Interviewer: The target is the addiction module toxin RelE from Methanobrevibacter: MKKYKIQIIRKYKNYLDDLKKSNLSLQNQLCDKIKEIQKNPYKSKFKTIKNTDGCRRARSGDYRIIYFVERETIFITKIDLRKNIYKSNSNVKNFNNNIT

The starting design is a nanobody of 126 residues: EVQLVESGGGVVQPGGSLRLSCAASGFTISDENMYWYRQAAGIERELIASITVIDIIDYVDSVKGRFTISRDNSENTMYLQMNSLRAEDTGLYYCAKDNIPDSDEIPRGIRVTPVWGQGTLVTVSS

How does it sit on the target?

Designer: None of these binders has been made or tested; all structures and binding effects are predictions. Numbering is sequential along each chain, with no antibody scheme. In CDR1, the binder's D31 pairs with target R10 and K13. CDR2 rests against helical residues including target K20, I34 and K35, while the framework covers target M1. CDR3 stretches from target K5, Q7 and R10 across to D53, F68, E70 and F75.

Interviewer: Does D102L, in the binder's CDR3, confer improved recognition of the target?

Designer: Yes, predicted recognition improves greatly. The aspartate forms a salt bridge with target R10. Leucine gives that up, but nestles against target I8, R10 and K13 and hydrogen bonds to R10 through its backbone. The long carbon stems of arginine and lysine probably make this spot greasier than their charges suggest. This mutant becomes the parent sequence, on which further edits are made.

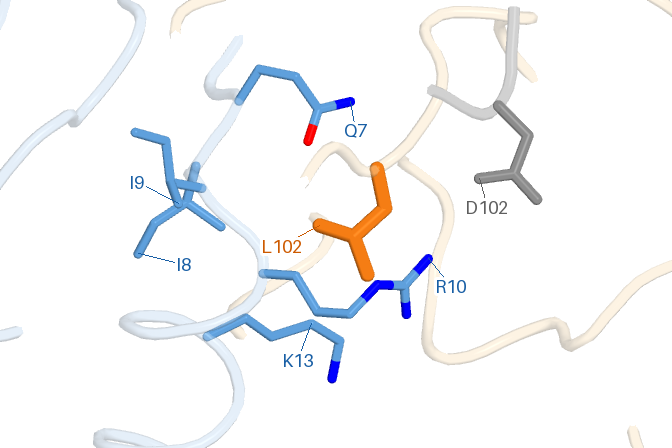
D102L near target I8, R10 and K13, with the old binder laid onto the new pose, the old side chain gray, the new one orange and target residues blue. Throughout, dashed lines are the polar contacts of just the one model drawn; the text counts only contacts that most of the models share.

Interviewer: How would S30G with R111L change engagement with the target?

Designer: They weaken predicted engagement sharply, so neither is kept. Binder position 30 in CDR1 only grazes target K13, and 111 in CDR3 only grazes target R71, both before and after. These contacts don't explain the loss.

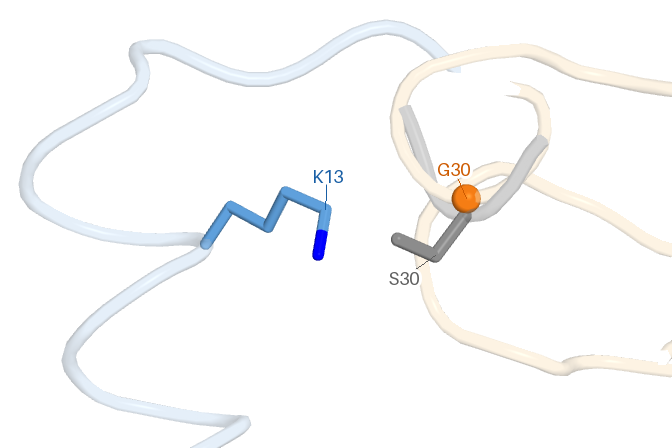
S30G beside target K13.

Interviewer: Is E105W with P107A an upgrade over the parent sequence?

Designer: No, it's a large predicted downgrade, and both edits are dropped. In the parent's CDR3, E105 lightly brushes target I9, and P107 brushes target E70 and F75. The mutant cannot be placed reliably. Added bulk or the loss of proline's stiffness might disturb the loop.

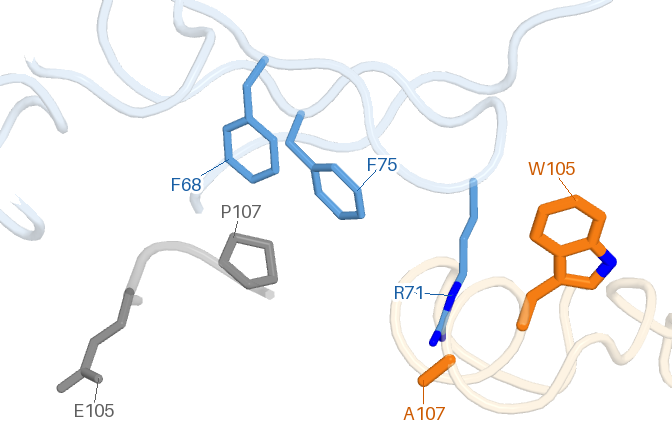
E105W and P107A laid onto the earlier pose, with target F68, R71 and F75.

Interviewer: Is the mutant with L102G and R108P predicted to be the better binder?

Designer: No, it's predicted far worse, so the parent sequence stands. Glycine removes the side chain lying against target I8, R10 and K13, and proline replaces a CDR3 arginine resting on target F68. No dependable pose emerges, and either edit could be responsible.

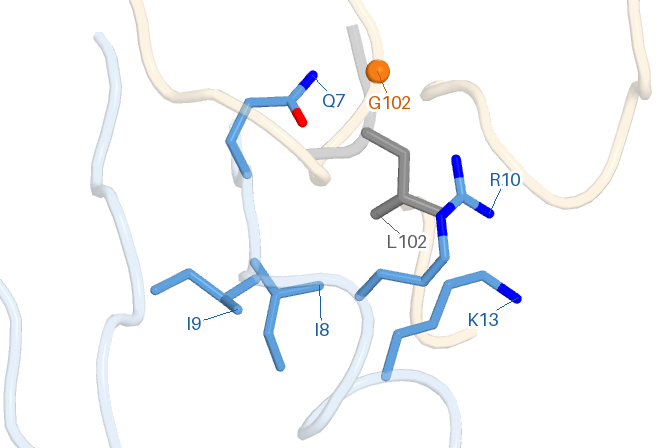
L102G with target I8, R10 and K13.

Interviewer: If Y59I and I110M go in, what happens to binding?

Designer: Predicted binding decreases, and neither carries forward. In CDR2, position 59 loses its faint touch on target M1, and the binder's neighboring D58 also stops packing there. In CDR3, methionine keeps isoleucine's backbone hydrogen bond to target R71. A looser hold on M1 may matter, though the edits aren't separated.

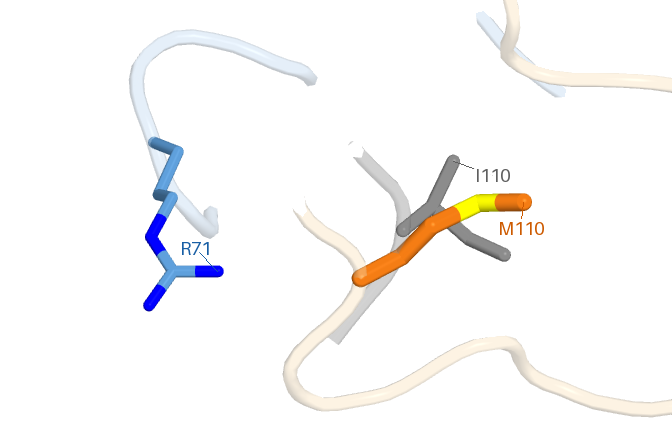
I110M beside target R71.

Interviewer: Suppose L102K were present. Would this become a poorer binder?

Designer: Yes, a much poorer one in the prediction, so leucine stays. Lysine finds no lasting contact where leucine meets target I8, R10 and K13, and the backbone hydrogen bond between binder S103 and target R10 disappears. A positive charge is probably unwelcome beside R10 and K13.

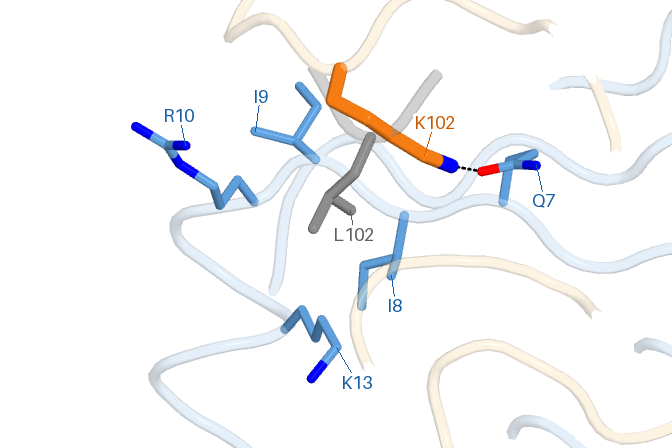
L102K with target I8, R10 and K13.

Interviewer: Do P101G and S103R together improve recognition?

Designer: Yes, predicted recognition improves, and both join the parent sequence. In CDR3, glycine just reaches target Q7, where proline has no steady contact, and arginine keeps serine's backbone bond to target R10. Elsewhere, binder D98 gains a hydrogen bond to target Q7, and binder R108 bonds to the backbone of target T52 and D53, though binder D31 loses its salt bridge to R10. The loop may settle better, but neither edit can take sole credit.

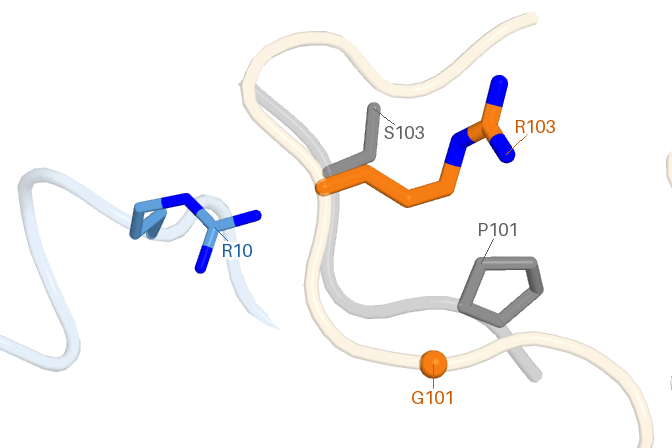
S103R and P101G with target R10.

Interviewer: How would L102D with R111V change engagement?

Designer: It weakens computed engagement greatly, and the pair is discarded. Aspartate restores the salt bridge to target R10 but gives up packing on target I8 and K13, while binder R103 and D104 lose their bonds to R10. Valine removes a positive charge near target R71 and hardly contacts it. It may contribute, but the earlier single edit at 102 already favors leucine over aspartate.

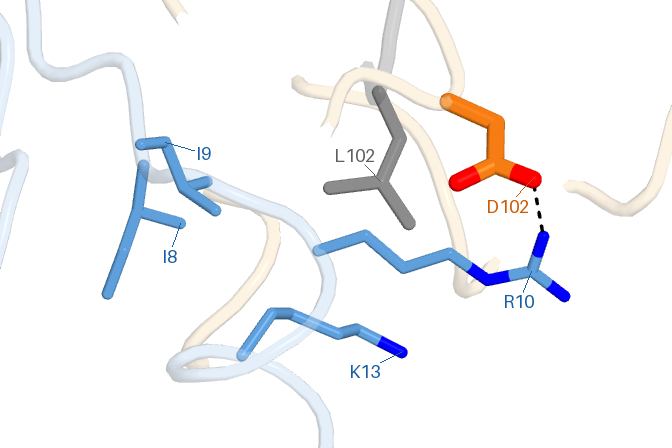
L102D with target I8, I9, R10 and K13.

Interviewer: Is E32Y with V53T an upgrade for binding?

Designer: Yes, it's a predicted upgrade, and this mutant becomes the parent sequence. Position 32 in CDR1 has no stable contact either way. In CDR2, valine leans on target K13, whereas threonine only skims I8 and K13. The benefit may be indirect: binder D31 regains its salt bridge to target R10, the backbone of binder I100 bonds to target Q7, and binder D55 no longer sits near the like-charged target D17.

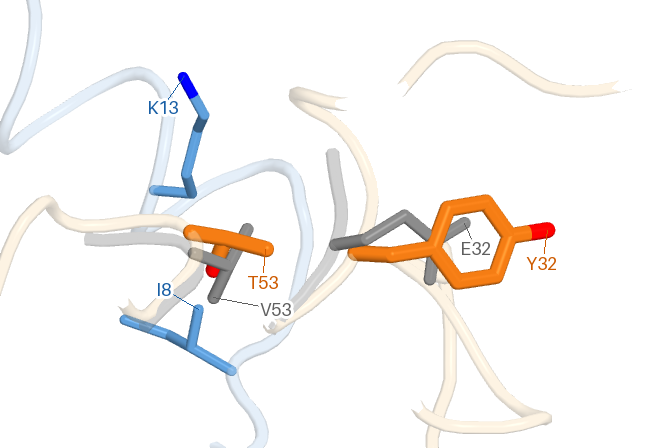
V53T and E32Y with target I8 and K13.

Interviewer: Is the mutant with D55K and R108A predicted to bind better?

Designer: No, it's predicted far worse, and is set aside. In CDR2, D55K turns a salt bridge with target K20 into a meeting of positive charges. Alanine loses everything binder R108 provides: hydrogen bonds to the backbone of target T52 and D53, salt bridges to D53 and E70, and packing against F68. Both changes plausibly hurt.

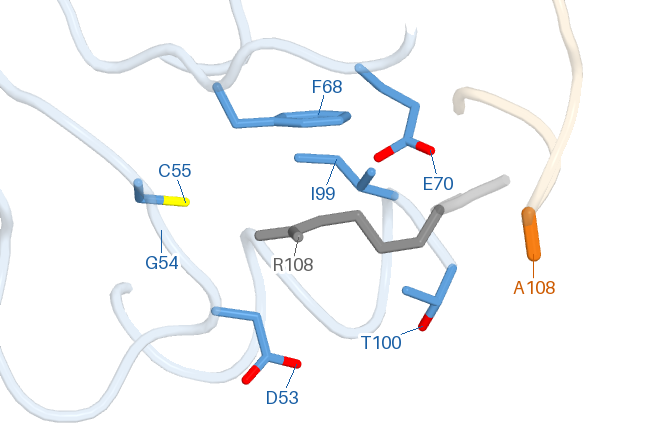
R108A with target D53, G54, C55, F68 and E70.

Interviewer: What happens to binding with N33Q and D104I?

Designer: Predicted binding falls steeply, leaving the parent sequence unchanged. Binder N33 in CDR1 hydrogen bonds to the backbone of target I6, and D104 in CDR3 pairs with target R10. Glutamine may be too long for the first job, and isoleucine has no charge for the second, but the mutant's position is too uncertain to tell.

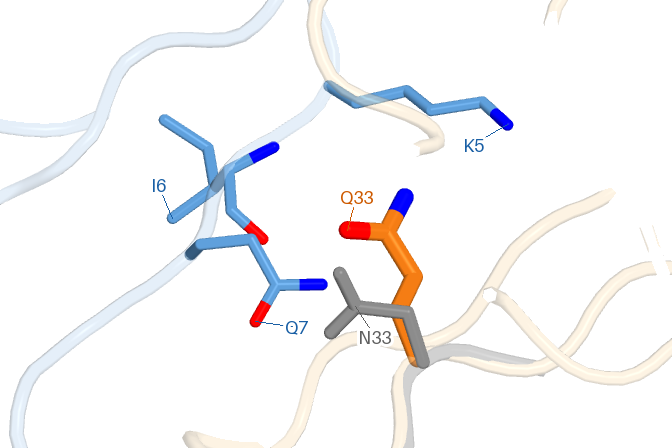
N33Q laid onto the earlier pose, with target K5, I6 and Q7.

Interviewer: Suppose I110L were present. Would the binder be poorer?

Designer: No, it's expected to be about as good as before. Both side chains lie against target F75, which seems to accept either of these similarly sized hydrophobic shapes. The parent sequence keeps isoleucine.

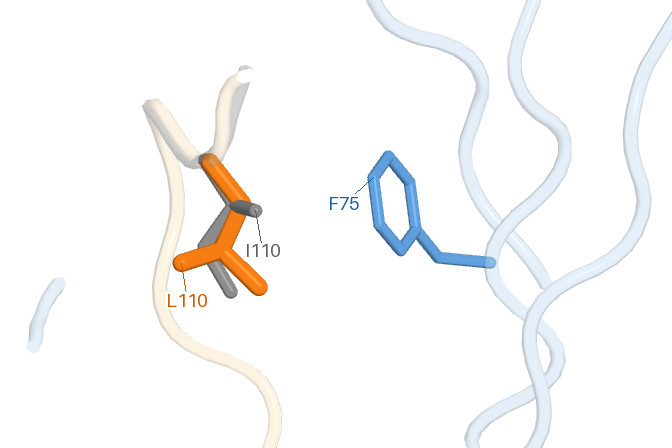
I110L beside target F75.

Interviewer: Does I56E confer improved recognition?

Designer: No, predicted recognition worsens greatly, so isoleucine remains. This CDR2 residue rests against target I34 and K35 on a helix, and with glutamate there is no trustworthy pose. Although K35 offers an opposite charge, the site probably needs nonpolar packing more.

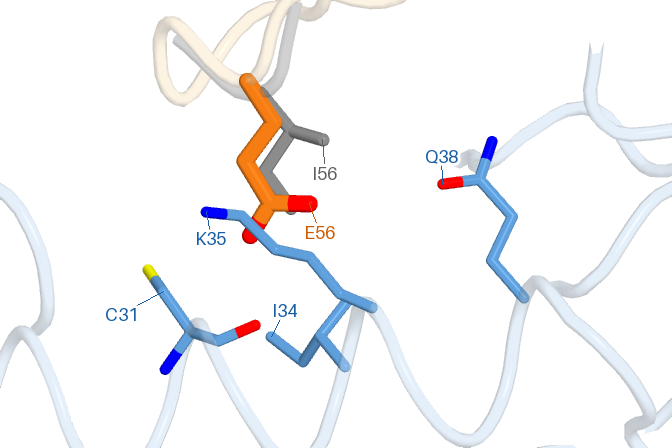
I56E laid onto the earlier pose, with target C31, I34, K35 and Q38.

Interviewer: How would D98Y with G109H, both in CDR3, change engagement?

Designer: They weaken modelled engagement and aren't retained. Tyrosine lies against target K5 but gives up aspartate's salt bridge to it and hydrogen bond to target Q7. Histidine keeps glycine's backbone bond to target E70 and adds one from its side chain, while binder V112 comes away from target T73 and F75. The gains apparently don't cover the losses.

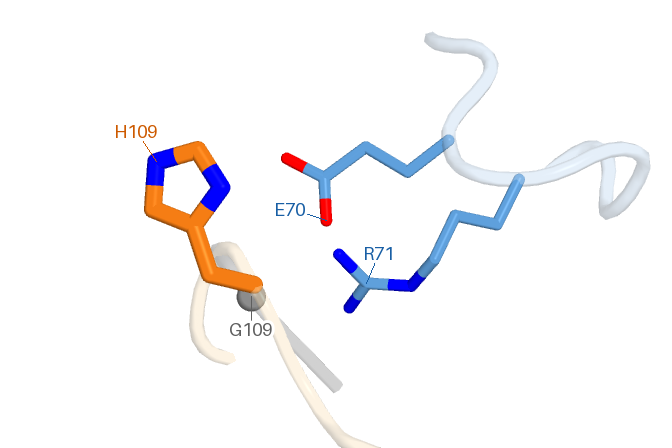
G109H with target E70 and R71.

Interviewer: Is N33F with D104I an upgrade over the parent sequence?

Designer: No, it's a large predicted downgrade, and neither edit stays. Phenylalanine cannot reproduce asparagine's hydrogen bond to target I6, nor isoleucine the salt bridge to target R10, and no clear pose results. Because D104I also accompanies N33Q, it could account for both losses.

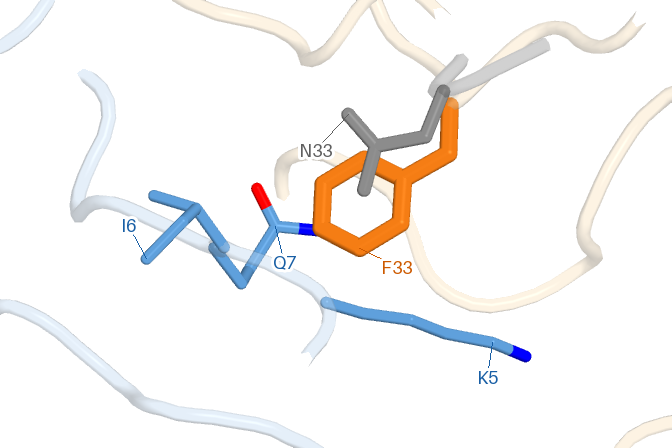
N33F with target K5, I6 and Q7.

Interviewer: Is the mutant with G101P and R108L predicted to be the better binder?

Designer: No, it's predicted far worse, so the parent sequence holds. Proline returns where glycine only grazes target Q7. Leucine cannot supply arginine's hydrogen bonds and salt bridges around target T52, D53 and E70. That seems the likelier cause, but the edits come together and the mutant's placement is unresolved.

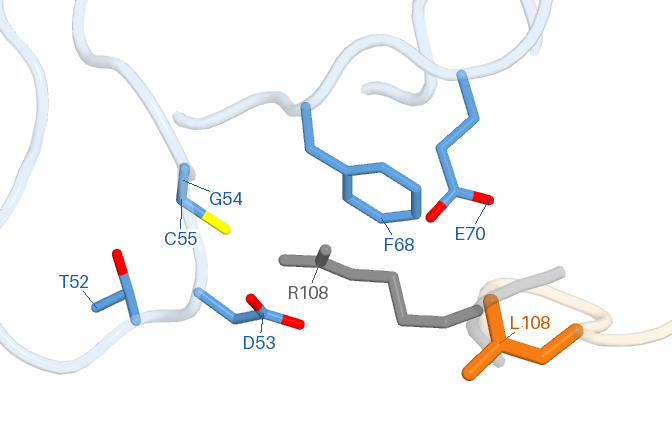
R108L laid onto the earlier pose, with target T52, D53, F68 and E70.

Interviewer: If N33Y and R111W are introduced, what happens to binding?

Designer: Predicted binding drops sharply, and both are left out. In the parent sequence, N33 bonds to the backbone of target I6, and R111 lies against target R71 despite their like charges. Either bulky ring might crowd its site, though there is no reliable pose to show it.

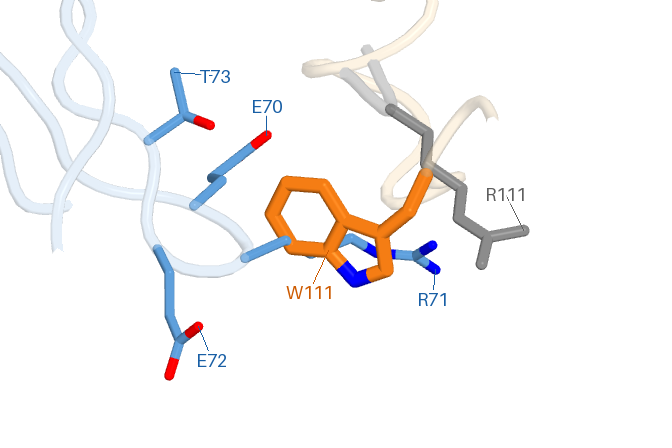
R111W laid onto the earlier pose, with target E70, R71, E72 and T73.

Interviewer: Suppose R111W were present alone. Would the binder be poorer?

Designer: Yes, much poorer by prediction, so arginine stays. Tryptophan still meets target R71 and removes the like charge, yet binder R108 loses its bond to target T52, binder I110 leaves target F75, and binder V112 leaves target T73. The ring probably shifts this stretch of CDR3. Since it causes a large loss alone, the previous mutant says little about N33Y.

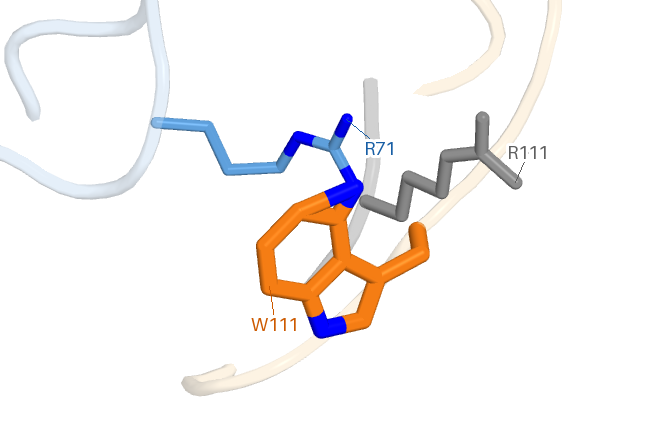
R111W beside target R71.

Interviewer: Which design comes out best overall?

Designer: The one carrying E32Y, V53T, P101G, D102L and S103R, predicted to bind far better than the start: EVQLVESGGGVVQPGGSLRLSCAASGFTISDYNMYWYRQAAGIERELIASITTIDIIDYVDSVKGRFTISRDNSENTMYLQMNSLRAEDTGLYYCAKDNIGLRDEIPRGIRVTPVWGQGTLVTVSS

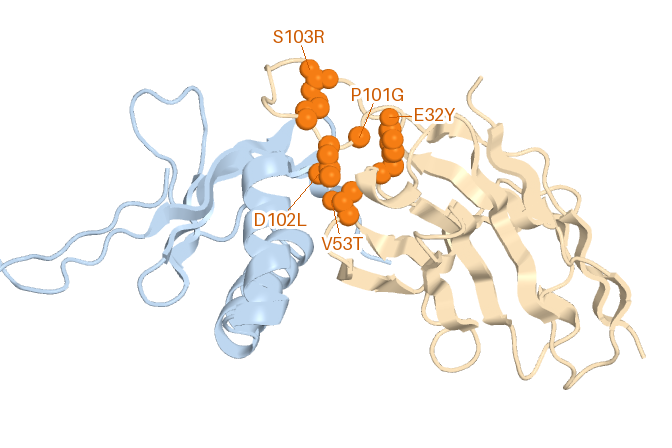
The whole final complex, with the target pale blue, the binder pale orange and side chains that differ from the start as orange spheres.

Interviewer: What does this target want from a binder?

Designer: The clearest predictions favor hydrophobic side chains at two binder positions: leucine at 102, against target I8, R10 and K13, and isoleucine at 56, against target I34 and K35. At binder 110, either isoleucine or leucine suits target F75. The binder pairs G101 with R103 and Y32 with T53 are also favored, perhaps for how they arrange their neighbors.

The modelled interface also rests on matched polar groups: binder R108 with target D53 and E70, binder aspartates 55, 98 and 104 with target K20, K5 and R10 respectively, and binder N33 with the backbone of target I6. Their individual worth is less certain, since they change only in paired edits.

The predictions disfavor either charge at binder 102, glutamate at 56 and tryptophan at 111. On this target, a nearby lysine or arginine is not enough reason to add an acid, because its carbon stem may be the more useful surface.